Q: A methionine sits on a helix of the target, a tetratricopeptide repeat protein from Streptomyces, where a 94-residue minibinder is modelled against it. What surrounds that methionine?

The target sequence is: METLRGAHDQLLARKDLRMAARVRVAIGAAHDHLGETDEAVRALREGAAALRDEEATHYEAQALVALADIQERAQGDPQEVRAHLERALEIYEAGGSPRAGELRERLTGGDDVTG

The starting binder is: MSLLEEFVEDAKDFAKKLKSSDDPESAYSALLEFILDLPDILEDSPDPGSPDFHIIAKFVKKLGKISKKAPKFEDPEGFKEKISKALKKYLDLL

The predicted pose of the binder on its target:
Amino acid sequence: METLRGAHDQLLARKDLRMAARVRVAIGAAHDHLGETDEAVRALREGAAALRDEEATHYEAQALVALADIQERAQGDPQEVRAHLERALEIYEAGGSPRAGELRERLTGGDDVTG
Amino acid sequence: MSLLEEFVEDAKDFAKKLKSSDDPESAYSALLEFILDLPDILEDSPDPGSPDFHIIAKFVKKLGKISKKAPKFEDPEGFKEKISKALKKYLDLL
Repeated sequence: METLRGAHDQLLARKDLRMAARVRVAIGAAHDHLGETDEAVRALREGAAALRDEEATHYEAQALVALADIQERAQGDPQEVRAHLERALEIYEAGGSPRAGELRERLTGGDDVTG
Repeated sequence: MSLLEEFVEDAKDFAKKLKSSDDPESAYSALLEFILDLPDILEDSPDPGSPDFHIIAKFVKKLGKISKKAPKFEDPEGFKEKISKALKKYLDLL
């Protein structure tokens, strides 16, 4: 059995892992500003995956929207873009976020989308 | 206050926190918190192609690289010195 100190240390490490995953997203934004599109996409994919692994789903949704925005500007695969936005919408709808409405409108430009 | 001026003041406040931190975990957490405020500045910039925001983006990349090694506090004073050096370098360019 872990000691009380061991449980405390694990909680601190988990907080740092969530923050580090969010930092990976920030690195992706920096790459995007520098015109380093492949690096931005890689960093955002890695950050989103890490946020999902750490159950930080609100931040995962934000990272997926940012990833989709970059990929749209870079004329990336429309199916991948749609998949990212649908996952983000699922998260926002589950959390009751007002951001869900904007994503629903973005995804239903001619199609009916339900979460 | 402009977004650039806000960034510079935040960076100076971070430098003060770093200098006064008593342990490497506090310095690491302060670094992560500082980096996490920067995407809003980059996204909200009225002139995202400017040389100043290009410098800020390079700064974020450098700090991000340093933060990947932070869980291995083998050299805590070296860790803080790397951050301080990056702060000085990139703030002097602005």

A: Every structure and binding effect described here is computed rather than measured. From target M19, a largely nonpolar strip runs through V23, A26 and A30 to H33 and L34. The binder's second helix lays L32, I35, L36, P39 and L42 along it, while its third helix covers the far end with H54, A57, K58, V60 and K61. Each mutant is compared with the reference, the best design so far.

Q: Imagine a mutant differing from the starting binder only by K58Y. How does its affinity compare?

A: Predicted affinity is much lower. Binder K58, on the third helix, rests against target L34, and with tyrosine no reliable binding arrangement emerges. A rigid ring may fit there less readily than a flexible lysine.

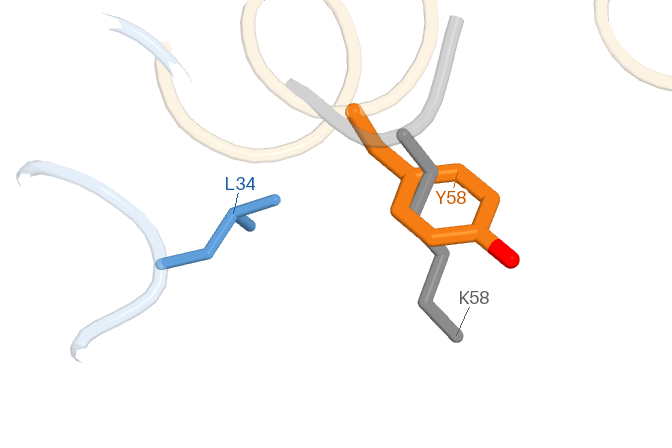
K58Y is shown near target L34, with the old side chain gray, the new one orange and target residues blue. Here and below, any dashes link polar atoms that lie close in one sampled model; a bond that most other predictions lack is treated as absent in the text.

Q: Does A57Y retain, exceed or fall short of the reference's binding?

A: It falls far short in the prediction. Binder A57 nestles among target A30, H33 and L34, and the mutant has no dependable placement. A space that suits a methyl group probably cannot hold a ring.

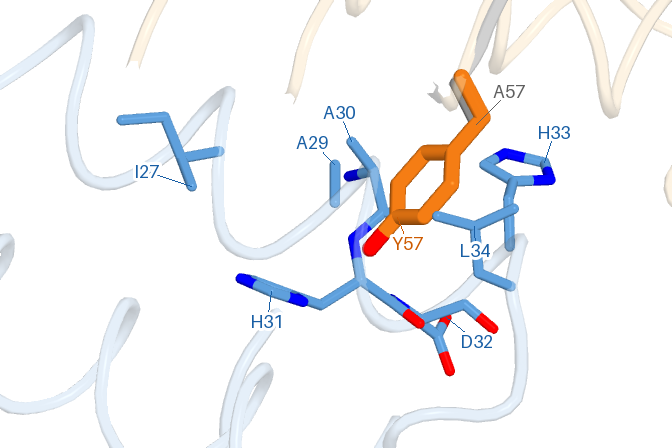
A57Y is overlaid on the earlier pose, near target A30, H33 and L34.

Q: I only have budget for mutants that improve binding. Does Y28R qualify?

A: It doesn't; predicted binding goes down. Binder Y28, on the second helix, has no consistent target contact at this stage, yet arginine leaves the docking uncertain. The contacts don't explain why.

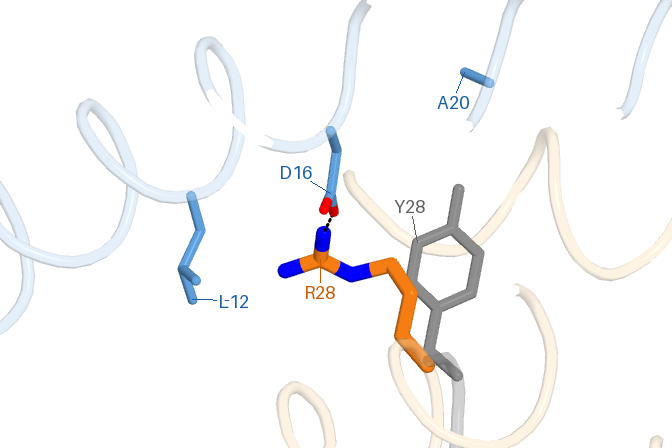
Y28R is shown near target L12, D16 and A20.

Q: If we introduce Y28I instead, should we expect improvement?

A: No, expect a steep decline. Isoleucine keeps the position hydrophobic, but no convincing complex forms in the model, so nonpolar character alone seems unable to replace the tyrosine.

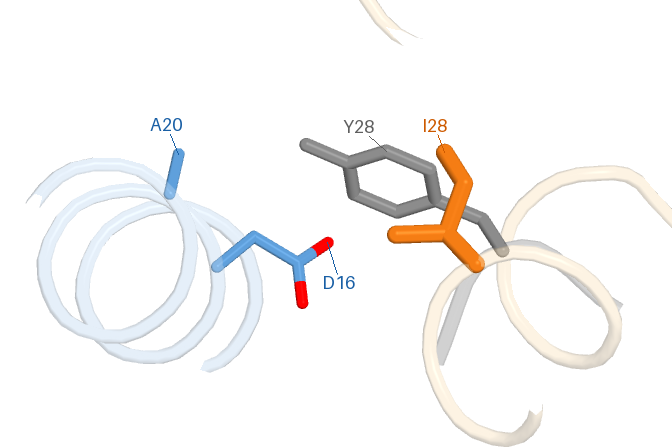
Y28I is overlaid on the earlier pose, near target D16 and A20.

Q: How does Y28W change engagement with the target?

A: It greatly weakens predicted engagement. Tryptophan offers a larger aromatic surface, but the binder finds no settled position. Simply having a ring here is apparently insufficient.

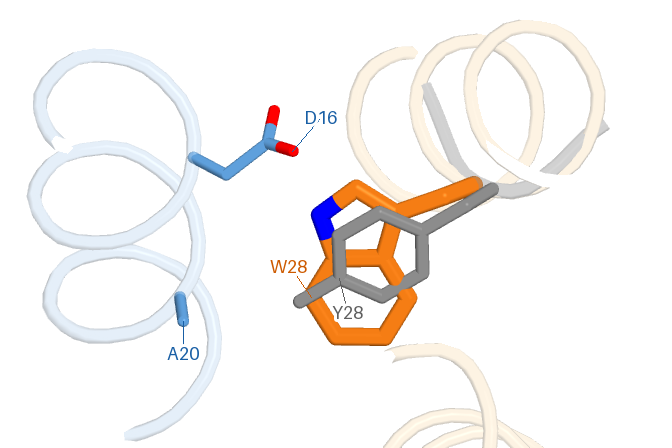
Y28W is overlaid on the earlier pose, near target D16 and A20.

Q: How is the thermodynamic favourability of binding affected by E33Y?

A: Computed favourability drops sharply. Binder E33, on the second helix, only grazes target M19. Tyrosine could in principle cover a methionine, but the docking becomes unreliable, perhaps from the added bulk or the lost charge.

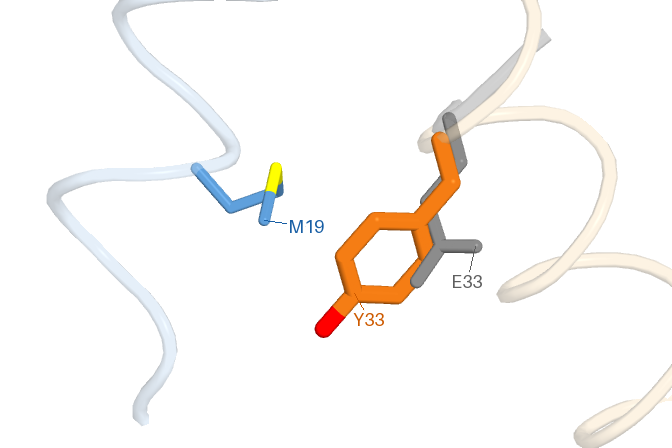
E33Y is shown near target M19.

Q: Suppose the only difference is S67V. How does affinity compare?

A: It is predicted to be far lower. Binder S67 has no lasting target contact, so no lost interaction explains the mutant's uncertain placement. Valine branches close to the backbone and might disturb the third helix.

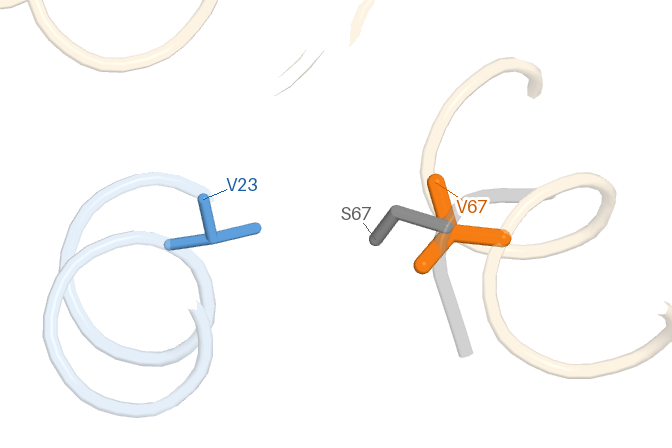
S67V is overlaid on the earlier pose, near target V23.

Q: Does Y28F match, beat or trail the reference?

A: It trails in predicted binding, though less severely than Y28I or Y28W. Removing just the hydroxyl from the binder's tyrosine leaves the complex ill-defined, suggesting that this group matters along with the ring's shape.

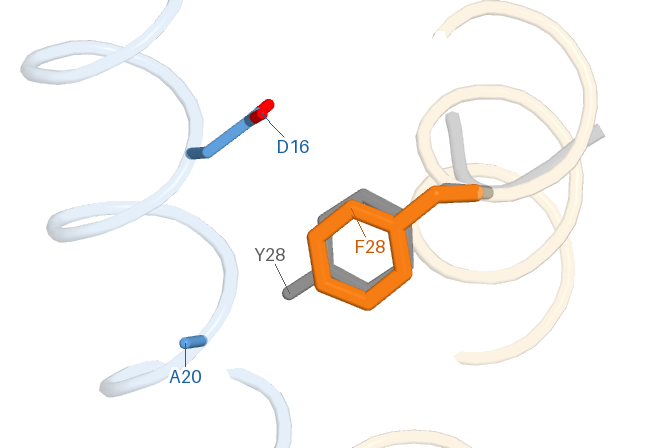
Y28F is shown near target D16 and A20.

Q: Does G64L earn a place in my budget?

A: It doesn't; modelled binding falls steeply. Binder G64, on the third helix, lightly brushes target I27, and leucine yields no trustworthy arrangement. Having no side chain may be what lets the helices approach closely.

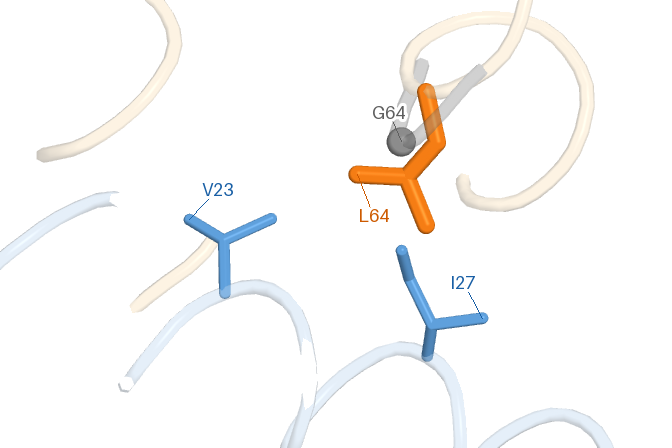
G64L is overlaid on the earlier pose, near target V23 and I27.

Q: Should we expect G64K to improve the binder?

A: No, expect a large decline. Lysine is more flexible than leucine, yet the docking is again unresolved. With charged and nonpolar replacements both faring badly opposite target I27, crowding is the likelier cause.

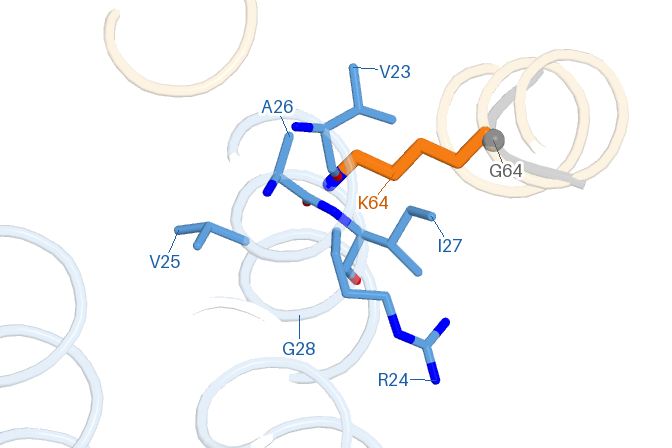
G64K is overlaid on the earlier pose, near target V23, R24 and I27.

Q: What does V60I do to engagement?

A: It greatly strengthens predicted engagement, and this mutant becomes the reference. At position 60 of the binder's third helix, isoleucine sits against target A30 just as valine does, but the binder shifts. Binder S29 gains a hydrogen bond to target D16, and binder L32 now leans on that aspartate too. One extra carbon plausibly improves the fit over the small alanine and reseats the interface.

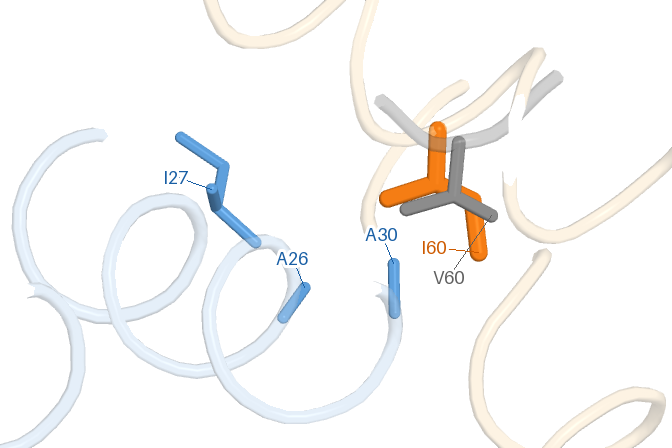
V60I is shown near target A26, I27 and A30.

Q: How does P71V affect the favourability of binding?

A: It goes down in the prediction. Neither proline nor valine at this binder loop position holds a target contact, but binder S29 and L32 both lose their hold on target D16. The effect appears indirect, perhaps through the loop's shape.

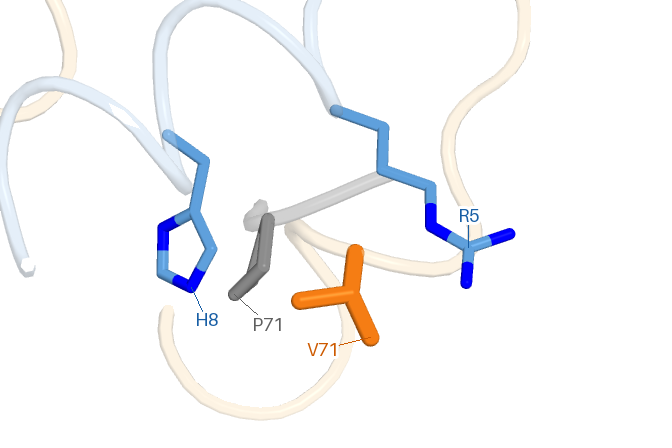
P71V is shown near target R5 and H8, with the old binder overlaid on the new pose.

Q: Picture the reference with K61I added. How does its affinity compare?

A: Predicted affinity is higher, making V60I/K61I the reference. Binder K61 lies against target H31 and L34 and forms a salt bridge with target E36. Isoleucine gives up L34 and the bridge, keeps H31 and picks up A30. Compact nonpolar packing seems worth more here than a charge pair, which competes with water when exposed.

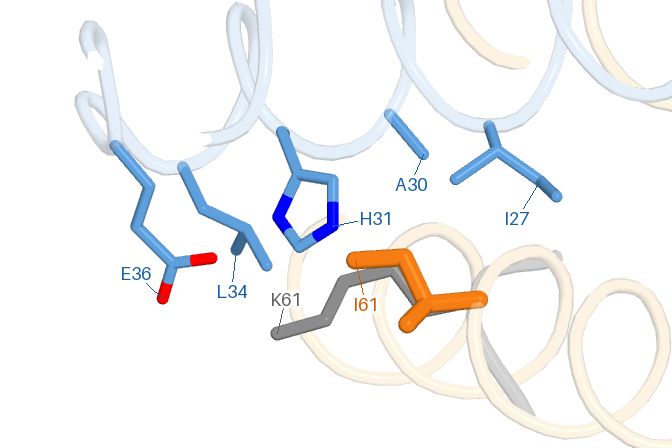
K61I is shown near target A30, H31, L34 and E36.

Q: Does S2T retain, exceed or fall short of that binding?

A: It retains the predicted binding, so the reference stands. Near the binder's N-terminus, neither of these small polar residues engages the target.

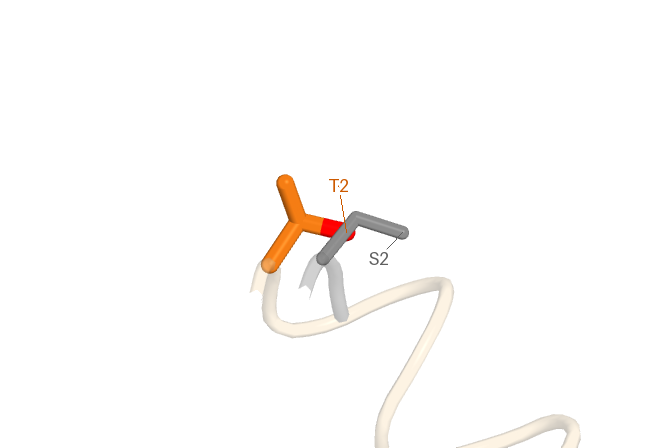
S2T is shown with no target residue close enough to draw.

Q: Is G64M worth paying for?

A: It isn't; computed binding drops heavily. Binder G64 now skims both target V23 and I27, and even pliable methionine leaves no credible complex. As with leucine and lysine, there appears to be too little room.

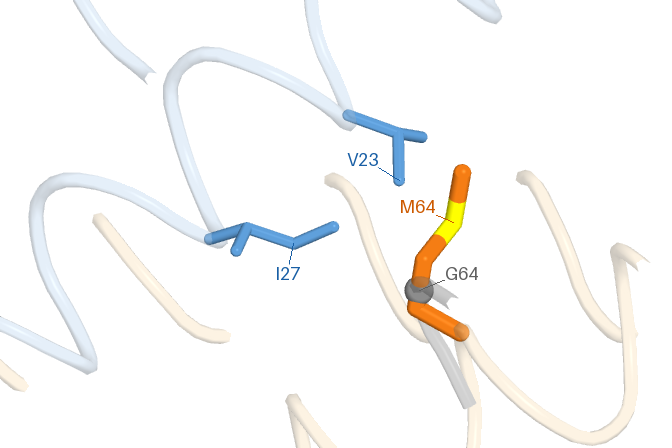
G64M is shown near target V23 and I27.

Q: If we introduce P71G, should the binder improve?

A: No, expect no meaningful change, and the reference stays. Glycine, like proline, makes no persistent target contact. This binder loop evidently doesn't need proline's rigidity, so the trouble with valine may be its branched shape.

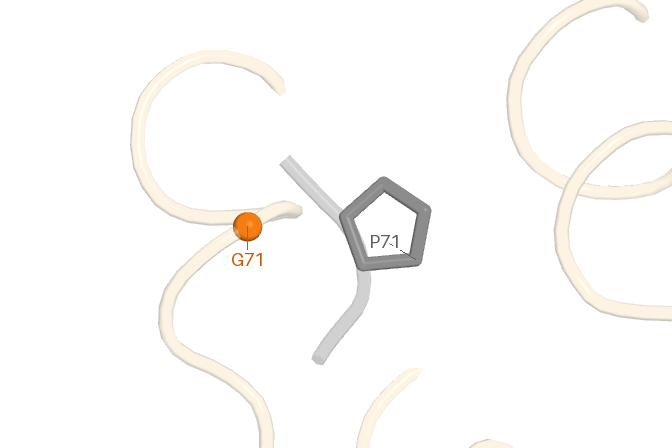
P71G is shown with the old binder overlaid on the new pose and no target residue close enough to draw.

Q: How does I61Y alter engagement?

A: It weakens modelled engagement drastically. Binder I61 fits against target A30 and H31, whereas tyrosine leaves the binder without a clear seat. Lysine and isoleucine are both accommodated, so the broad, rigid ring is the probable obstacle.

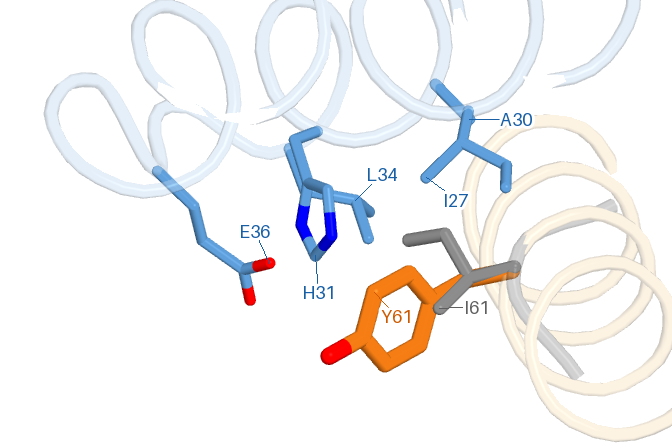
I61Y is overlaid on the earlier pose, near target A30, H31 and L34.

Q: Does L42M make binding more or less favourable?

A: Predicted favourability is essentially unaffected, so the mutation isn't kept. Methionine on the binder's second helix meets target H33 as leucine does, while binder P39 loses touch with target A26. The two similarly sized nonpolar side chains seem roughly interchangeable.

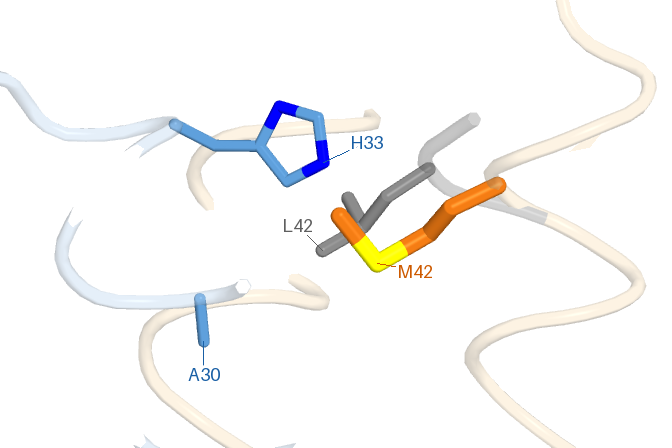
L42M is shown near target A30 and H33.

Q: Imagine changing only Y28A. How does affinity compare?

A: Predicted affinity is lower. In the current reference, binder Y28 lies against target D16, which alanine doesn't reach. Binder L32 loses D16 as well, and a contact gained between binder K58 and target L34 doesn't compensate. The tyrosine seems to help steady this end of the interface.

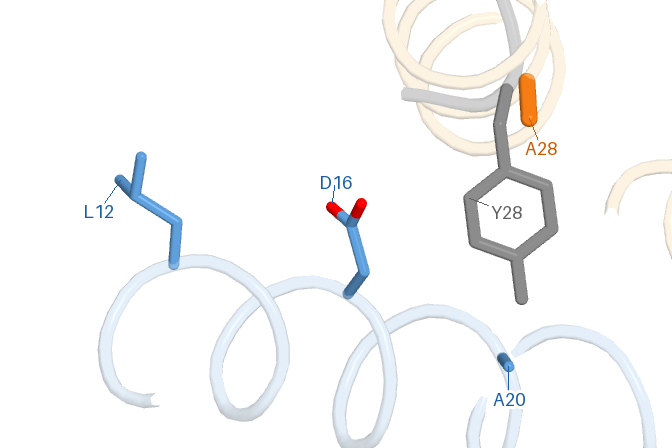
Y28A is shown near target L12, D16 and A20.

Q: Which design is best overall?

A: It is V60I/K61I, predicted to bind far better than the start, with a confidently modelled interface.

Its sequence is: MSLLEEFVEDAKDFAKKLKSSDDPESAYSALLEFILDLPDILEDSPDPGSPDFHIIAKFIIKLGKISKKAPKFEDPEGFKEKISKALKKYLDLL

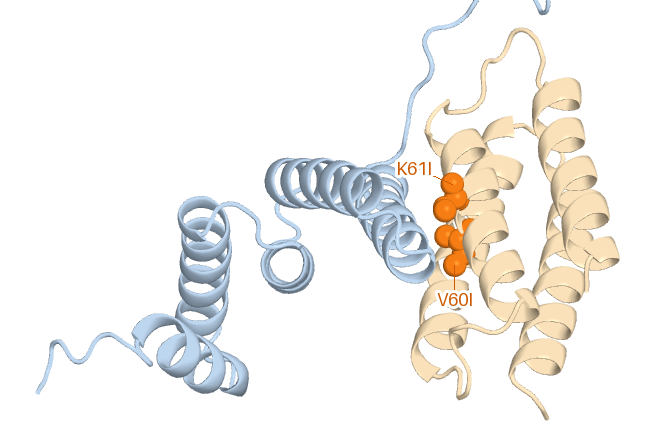
The whole final complex is shown with the target pale blue, the binder pale orange and the side chains changed by V60I/K61I as orange spheres.

Q: What does this target want from a binder?

A: The predictions favor a close, nonpolar fit along the target's helical strip. Binder L32, I35 and L36 gather around target M19 and V23, and binder P39 covers target A26. Isoleucines at binder positions 60 and 61 close over target A30, also reaching A26 and H31 respectively. Binder H54 and A57 meet target L34, and leucine or methionine at binder position 42 serves for target H33.

Polar contacts border this core. Binder Y28 rests on target D16 while binder S29 hydrogen-bonds to it, and the backbone of binder P48 hydrogen-bonds to target H33. Binder E33 pairs with target K15, and binder K68 with target E46. The salt bridge to target E36 appears dispensable.

On the binder, the predictions favor keeping glycine at 64, alanine at 57 and tyrosine at 28, and avoiding tyrosine at 33, 57, 58 or 61 and valine at 67 or 71. The computed gains come from modest aliphatic changes facing target A30, while every aromatic replacement tried lowers predicted binding.